The target, a STAS domain-containing protein from Streptomyces, offers a largely helical site where leucine, valine and cysteine side chains lie beside polar and charged ones. The chemical problem for a nanobody (VHH) is to cover the greasy surface while satisfying the polar groups that it shields from water. All structures here are models, and every gain, loss or tie in binding is computed rather than measured.

Target sequence: MFEDSGVFCEIEVRRSGAMTVAVLRGELDLSAAHQVGPVLVRLVDGPGTDLVLDLRQVSFLDCGGIGMLCRVRNQALARQGRLRLVVDSPFLLRTLRVLGLEGPLGVMPGLDRDPARASAEASG

Starting nanobody: QVQLQESGGGLVQAGGSLRLSCVASGRLSDNYFMVWFRQAPGKERKFVAAISDDDTLYAESVKGRFTISRDNAKNTVHLQMNSLKPEDTAVYYCHSIDLTNLKDYWGKGTQVTVSS

A model of the two together, with the target as the first chain:
Amino acid sequence: MFEDSGVFCEIEVRRSGAMTVAVLRGELDLSAAHQVGPVLVRLVDGPGTDLVLDLRQVSFLDCGGIGMLCRVRNQALARQGRLRLVVDSPFLLRTLRVLGLEGPLGVMPGLDRDPARASAEASG
Amino acid sequence: QVQLQESGGGLVQAGGSLRLSCVASGRLSDNYFMVWFRQAPGKERKFVAAISDDDTLYAESVKGRFTISRDNAKNTVHLQMNSLKPEDTAVYYCHSIDLTNLKDYWGKGTQVTVSS
Repeated sequence: MFEDSGVFCEIEVRRSGAMTVAVLRGELDLSAAHQVGPVLVRLVDGPGTDLVLDLRQVSFLDCGGIGMLCRVRNQALARQGRLRLVVDSPFLLRTLRVLGLEGPLGVMPGLDRDPARASAEASG
Repeated sequence: QVQLQESGGGLVQAGGSLRLSCVASGRLSDNYFMVWFRQAPGKERKFVAAISDDDTLYAESVKGRFTISRDNAKNTVHLQMNSLKPEDTAVYYCHSIDLTNLKDYWGKGTQVTVSS
């Protein structure tokens, strides 16, 4: 209604086989959760959906946004799917770690997504 | 089932203090965290503070003025609010997430009104 804050969390969705990737951009607080949460819940409403949320362009995350992530994860599990997160921000990772959510929310190992590190592991 | 009940709200002059409490009844697992949110009239509900085991998180707008703590004997979480400002006027909600199943629970809220 109002406004003009101009700061929404933007979402871009791509499918690859059975896997769905949603890229989020911006700030992920409770207001953003109201905007993008319903879209994400619909993405995992189909049985067996493998959803990856790419949070690498998310600049801010608080417990409002975290509540949304928990709801999406629970919907995915209720439909025999899963949720995984791609996160490389030290501040977002610290927030998830402090709250004990890295495992439950499926934070993917950063090394698998970093070509330089993946090459080093393969050569070692 | 888990139910959360807030208390401690009321009317206070700017510069004053209030202490909110949130009591959880029912069965939480051994592993959960508690959050305070607040909602000013006509605004979205916003994060205030969270506590998980020994760690705390605060919104920038309340750092240094608010302190979240937990009473292990009673499944009770407190929010000590000092140096209150009219901008702190809101309904304050308690929120909990059980880390074993990521189910969340909300209280009904308690009104805090800070007059100038």

Residues are numbered sequentially along each chain, not by an antibody scheme. At the start, the binder's framework lies against target Leu30, Cys63 and their neighbours. CDR1 touches target Cys63, Leu99 and Leu101, CDR2 meets target Val98 and Leu99, and CDR3 reaches from target Leu101 to Cys70 and Asn74. Mutations are always in the binder, and each trial is built on and compared with the running best, initially this design.

## Trial 1: L99I

L99I, in CDR3, is predicted to be tolerated. Isoleucine rests against target Leu101 as leucine did, so either shape seems to serve. Binder Ser52 gains a hydrogen bond to the backbone of target Val98, but with no net benefit the starting design stays.

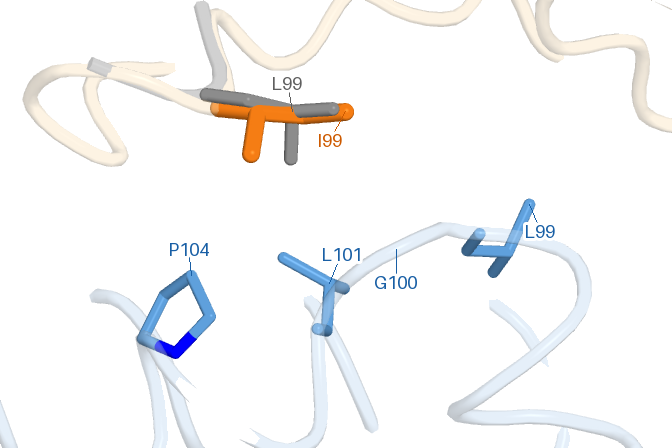
L99I beside target Leu99, Leu101 and Pro104, with the old side chain gray, the new one orange and target residues blue. Only one of the repeated predictions is pictured each time, with dashes for its possible hydrogen bonds; the text counts only contacts that most of the models share.

## Trial 2: L57I

With L57I in CDR2, the design scores far below the running best. The leucine lay against target Val98 and Leu99, whereas the mutant cannot be placed reliably on the target. The two residues are equally greasy, so shape is the likely problem: isoleucine branches closer to the backbone.

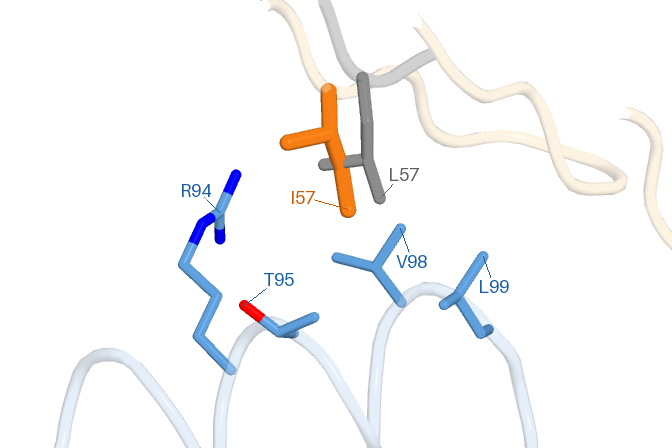
L57I with target Thr95, Val98 and Leu99.

## Trial 3: F33V+N101T+L102M

F33V+N101T+L102M scores level with the running best and is not kept. Binder Val33 holds target Leu99 but loses Leu101, while binder Met102 extends to target Leu101 and Leu105. Binder Thr101 preserves the backbone hydrogen bond to target Asn74. Binder Leu57 and Ile97 lose their packing, so gains and losses may cancel.

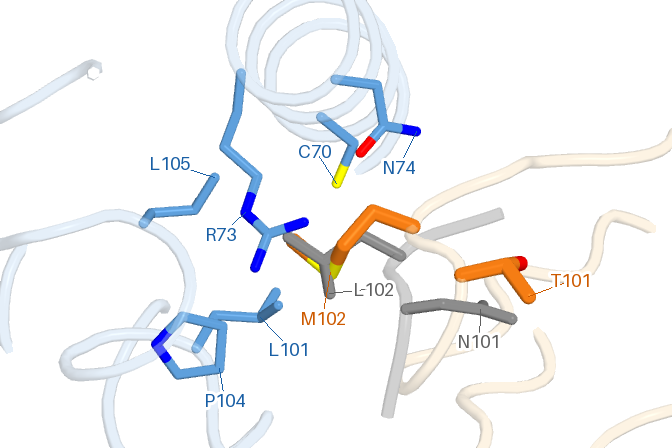
L102M and N101T near target Cys70, Asn74, Leu101 and Leu105.

## Trial 4: T100S+K103N

The CDR3 pair T100S+K103N scores above the starting design and becomes the running best. Binder Lys103 only grazed target Asn74, but Asn103 hydrogen-bonds to it, as suits two amides that can each donate and accept. Binder position 100 has no lasting contact before or after. The new bond is a plausible cause, though neither mutation is tested alone.

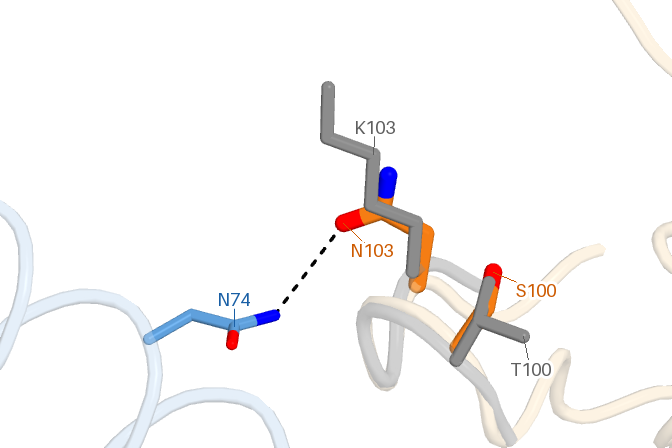
K103N and T100S with target Asn74.

## Trial 5: N101P+L102I

N101P+L102I is predicted to be damaging. Binder residues 101, 102 and 103 all lose their hydrogen bonds to target Asn74, and binder Ile102 touches target Arg71 in place of Arg73 and Pro104. Proline has no backbone NH and restricts the loop, which could explain the disruption, but the isoleucine may share the blame.

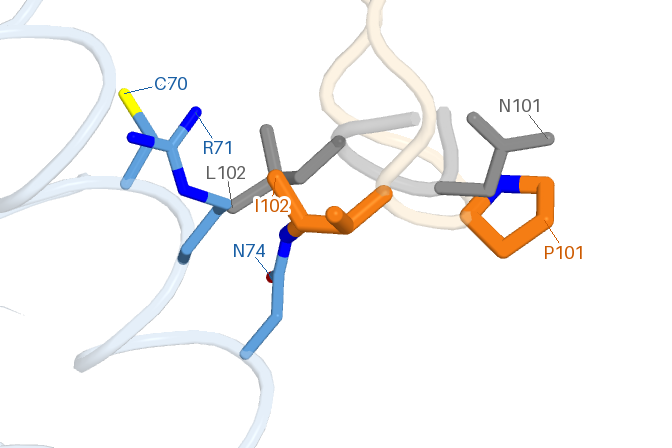
L102I and N101P near target Cys70, Arg71 and Asn74, with the old binder laid onto the new pose.

## Trial 6: S52G

S52G, in CDR2, leaves the predicted binding about unchanged and is not adopted. In the running best, binder Ser52 hydrogen-bonds to the backbone of target Val98, whereas glycine merely brushes Val98 and Leu99. That bond appears dispensable, perhaps because it does little more than replace one to water.

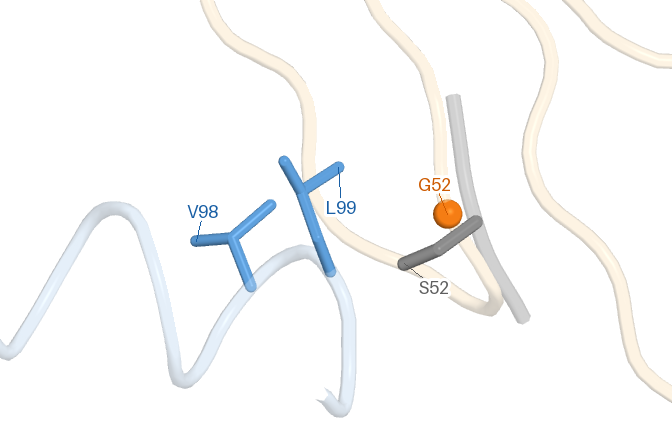
S52G beside target Val98 and Leu99.

## Trial 7: D55G

D55G is predicted to be strongly advantageous and joins the running best. Binder Asp55 pressed against target Val98. Glycine hardly reaches that residue, and binder Asp54 takes up the contact. Since one aspartate replaces another there, relief of a buried charge is an incomplete explanation. Glycine may let the CDR2 turn adopt a better-fitting shape.

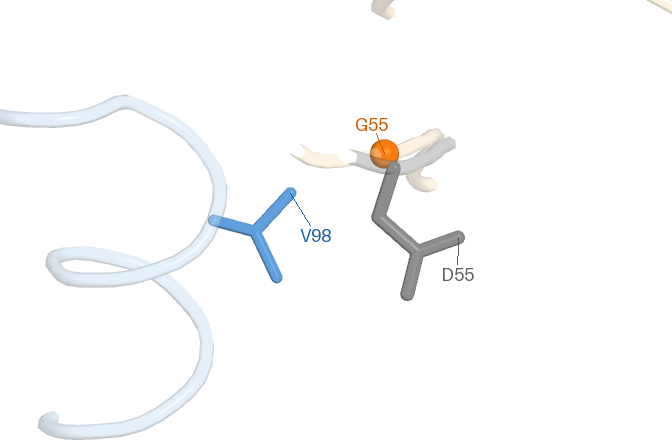
D55G next to target Val98.

## Trial 8: D54M+L102G

D54M+L102G scores below the running best. Binder Met54 leaves target Val98 for Leu99 and Gly100, and nearby contacts rearrange. Binder Gly102 gives up the leucine's packing on target Cys70, Arg73 and Pro104, along with its backbone bond to Asn74. Uncovering that nonpolar surface is probably costly, though the CDR2 shift could also contribute.

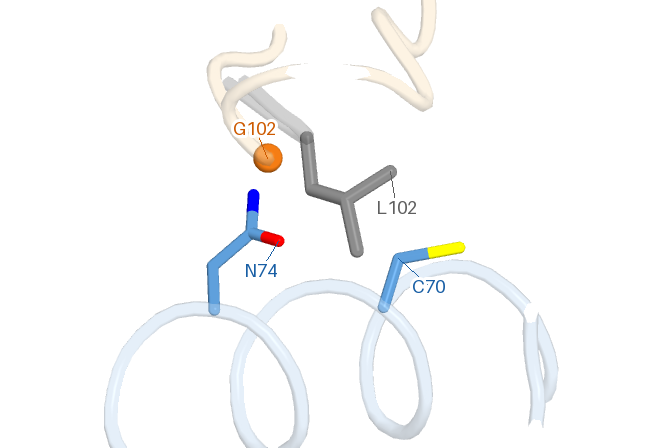
L102G near target Cys70 and Asn74, with the old binder laid onto the new pose.

## Trial 9: D53E+G55D

The prediction for D53E+G55D is a plain loss. Binder position 53 stays clear of the target, while the restored Asp55 returns to target Val98 and binder Asp54 loses that contact. This reverses the change in trial 7, making position 55 the likelier cause.

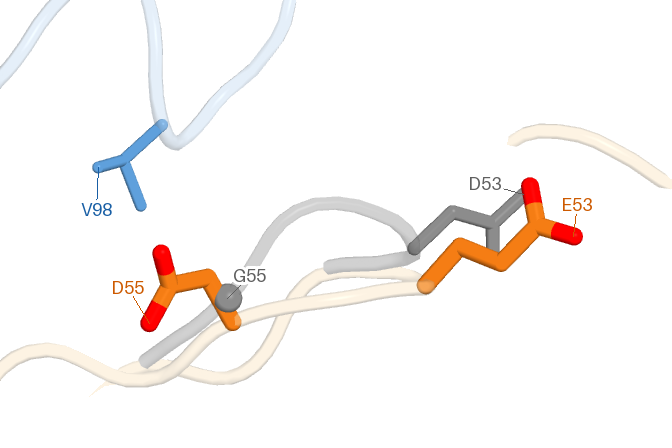
G55D and D53E with target Val98.

## Trial 10: S52Y

S52Y is predicted to be severely damaging. Binder Ser52 sat against target Leu99 and bonded to the backbone of Val98, but tyrosine yields no trustworthy model of the complex. Because glycine was tolerated, crowding by the ring is a better explanation than loss of the serine's bond.

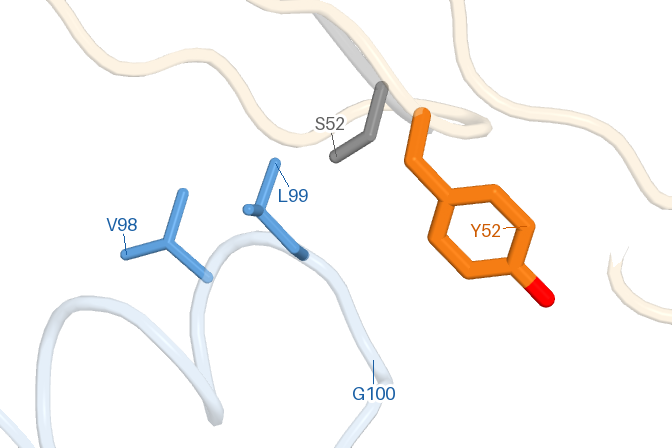
S52Y with target Val98, Leu99 and Gly100.

## Trial 11: S52R+G55I+L57M

Together, S52R+G55I+L57M score far below the running best. Binder Arg52 bonds to the backbone of target Leu99 instead of Val98. Binder Ile55 meets target Val98, while binder Asp54 and Met57 lose it. Added bulk at 52 and 55 may overcrowd the loop, although the three effects cannot be separated.

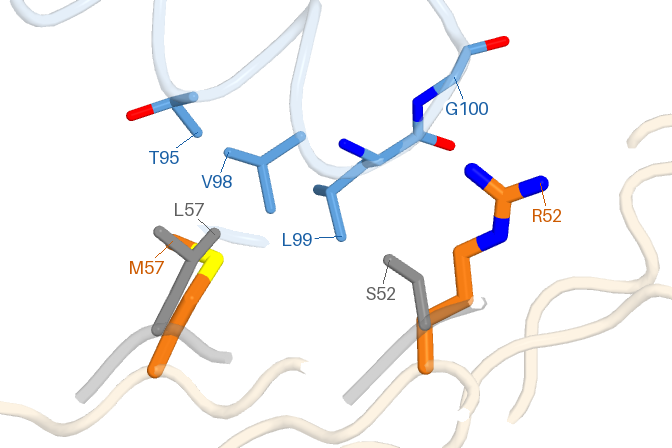
L57M and S52R near target Thr95, Val98, Leu99 and Gly100.

## Trial 12: L99I

Tried on the current running best, L99I again scores about even and is left out. Both side chains touch target Leu101, supporting the view that this contact is not particular about branching.

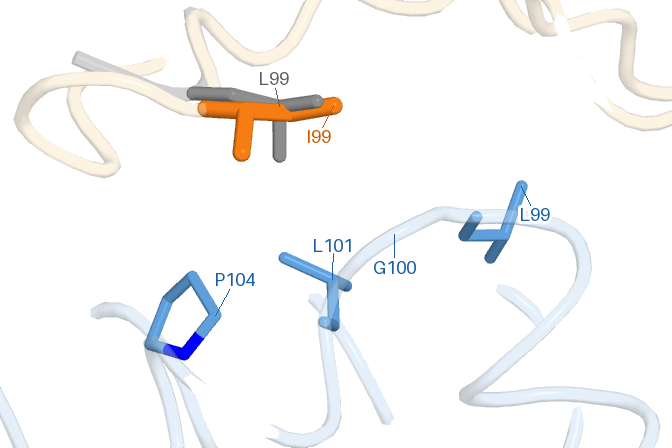
L99I beside target Leu99, Gly100, Leu101 and Pro104.

## Trial 13: D54S+G55A+L102P

D54S+G55A+L102P is predicted to be very damaging. In CDR2, Ser54 drops away from target Val98 as Ala55 moves against it. In CDR3, Pro102 only skims target Arg71 and Asn74, and binder residues 102 and 103 both lose their bonds to Asn74. With both loops disturbed, no single mutation can be blamed.

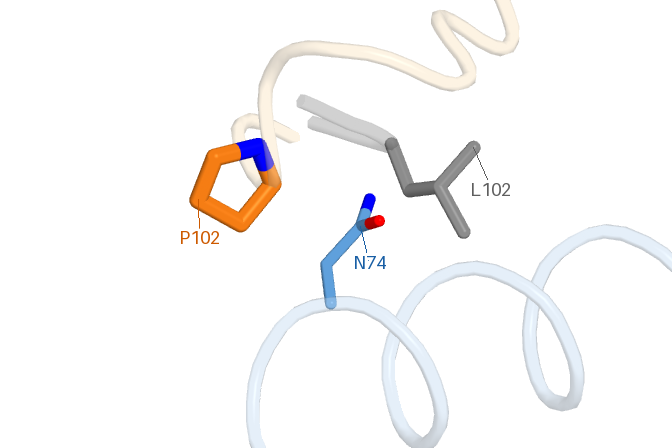
L102P near target Asn74, with the old binder laid onto the new pose.

## Trial 14: L57V

L57V scores below the running best. Binder Leu57 here spans target Thr95, Val98 and Leu99, but valine reaches only Val98. A new contact between binder Trp106 and target Leu30 does not compensate. Reach probably matters, though the isoleucine result shows that size alone is insufficient.

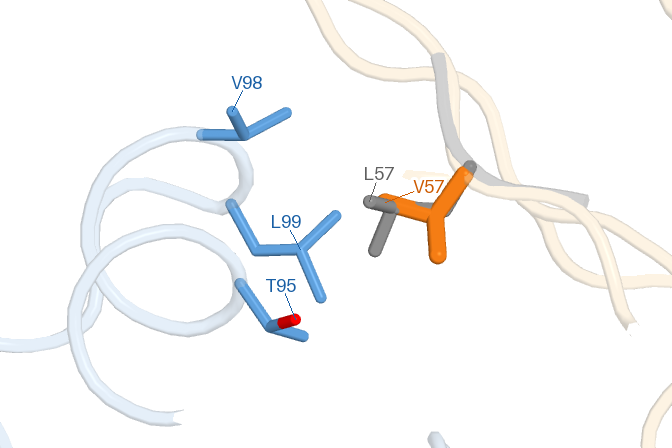
L57V with target Thr95, Val98 and Leu99.

## Trial 15: L57N

A large predicted loss follows L57N. The leucine's fit against target Thr95, Val98 and Leu99 gives way to an uncertain binding position. Asparagine branches where leucine does but is polar, suggesting that this spot needs leucine's greasiness as well as its shape.

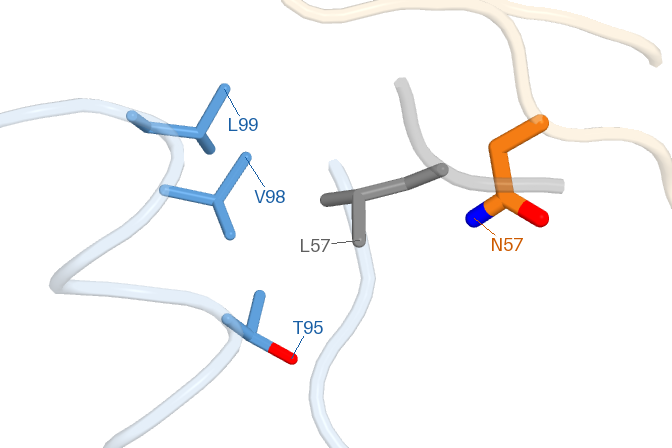
L57N with target Thr95, Val98 and Leu99.

## Trial 16: D54Q

D54Q is predicted to be tolerated, and the running best stands. Glutamine lies against target Val98 as aspartate did, so the negative charge at binder position 54 seems unnecessary.

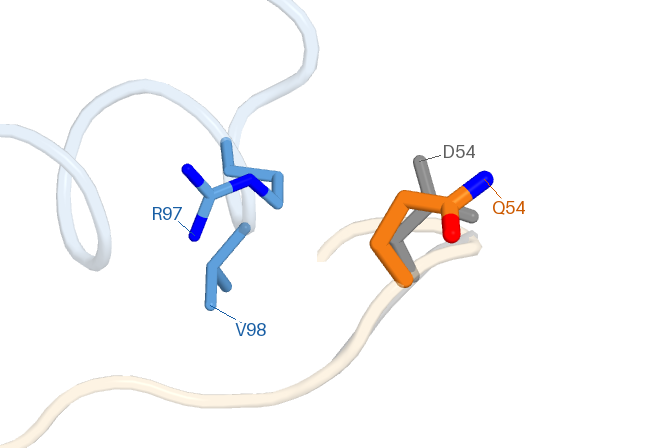
D54Q beside target Arg97 and Val98.

## Trial 17: L102M

On its own, L102M scores below the running best. Methionine gains target Leu101 and Leu105 but loses Pro104, and binder Asn103 no longer bonds to target Asn74. The mutation was part of a neutral set in trial 3, before Asn103 was present, so its cost may lie in unsettling that neighbour.

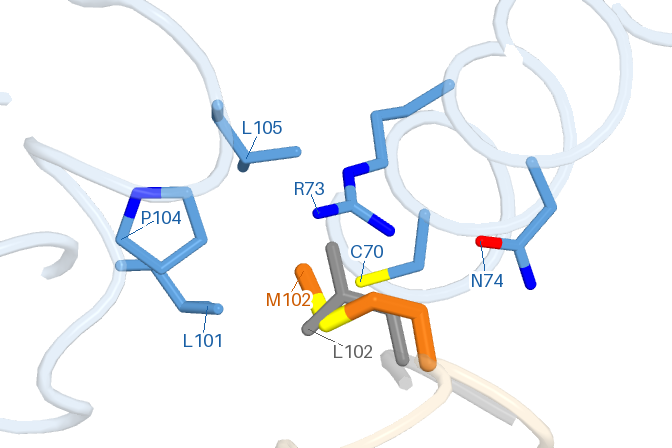
L102M among target Cys70, Arg73, Asn74, Leu101, Pro104 and Leu105.

## Trial 18: F33I+N101T+D104Q

F33I+N101T+D104Q is predicted to be advantageous and becomes the running best. Binder Ile33 keeps both target Leu99 and Leu101, and binder Thr101 retains the backbone bond to target Asn74. Binder Gln104 trades the aspartate's salt bridge with target Arg71 for packing and a backbone hydrogen bond at target Gly67. Exposed salt bridges often contribute little, so the trade may help, but the credit belongs to the set.

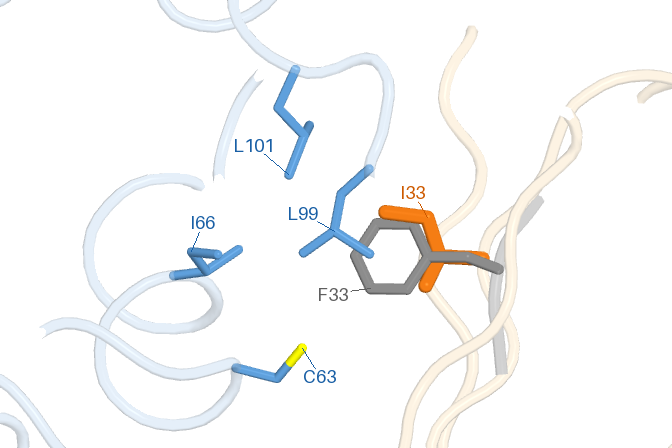
F33I near target Cys63, Ile66, Leu99 and Leu101.

## Trial 19: V35Y

With V35Y, the design scores far below the running best. Binder Val35 sat against target Cys63, whereas tyrosine meets target Leu99 instead. Binder Phe37 and Arg45 lose target Leu30, Phe37 also loses target Gly64, and binder Glu44 approaches the like-charged target Asp29. The ring seems too large, prying the framework away.

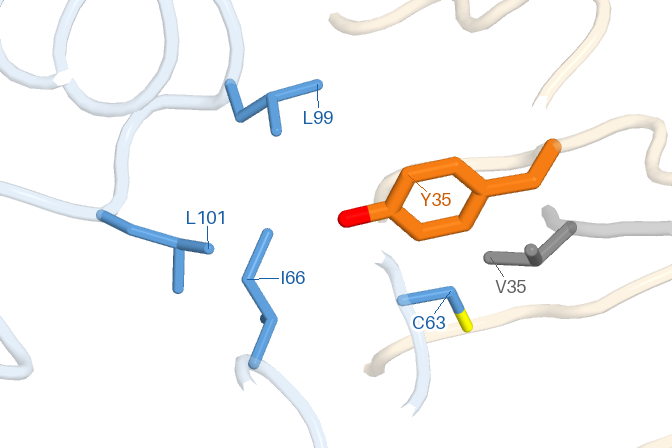
V35Y near target Cys63, Ile66, Leu99 and Leu101.

## What the target asks of a binder

The best design overall comes from trial 18 and carries F33I+D55G+T100S+N101T+K103N+D104Q. It scores far above the start, and its interface is modelled with confidence.

Final nanobody: QVQLQESGGGLVQAGGSLRLSCVASGRLSDNYIMVWFRQAPGKERKFVAAISDDGTLYAESVKGRFTISRDNAKNTVHLQMNSLKPEDTAVYYCHSIDLSTLNQYWGKGTQVTVSS

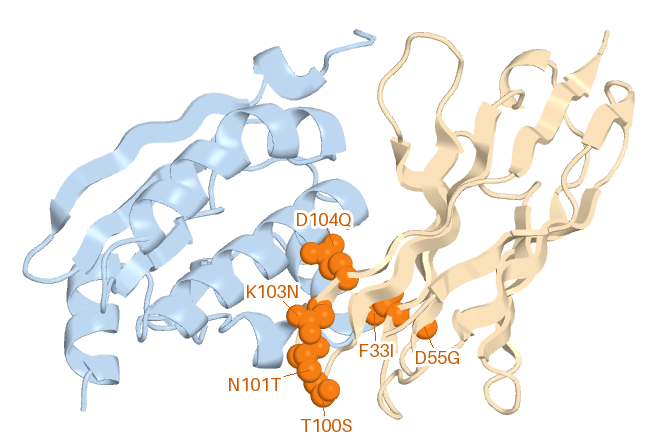
The final complex, with the target pale blue, the binder pale orange and side chains that differ from the start as orange spheres.

Around target Val98 and Leu99, the predictions favor a compact CDR2, with leucine at binder position 57, glycine at 55 and a small residue at 52. Binder position 54 accepts aspartate or glutamine. Nonpolar side chains at binder positions 33 and 99 cover target Leu101. Valine suits binder position 35, where it meets target Cys63 alongside the untested framework residues Phe37 and Phe47.

In CDR3, they favor leucine at binder position 102, against target Cys70 and Pro104, within a loop that hydrogen-bonds to target Asn74 through the backbone at 101 and 102 and through Asn103. Glutamine at binder position 104 fits beside target Gly67, though it and Asn103 were only tried with other mutations.

The predictions argue against large rings at binder positions 35 and 52, and against isoleucine, valine or asparagine at 57. Designs that replaced binder Gly55 or Leu102, or put proline at 101 or 102, generally fared worse as well.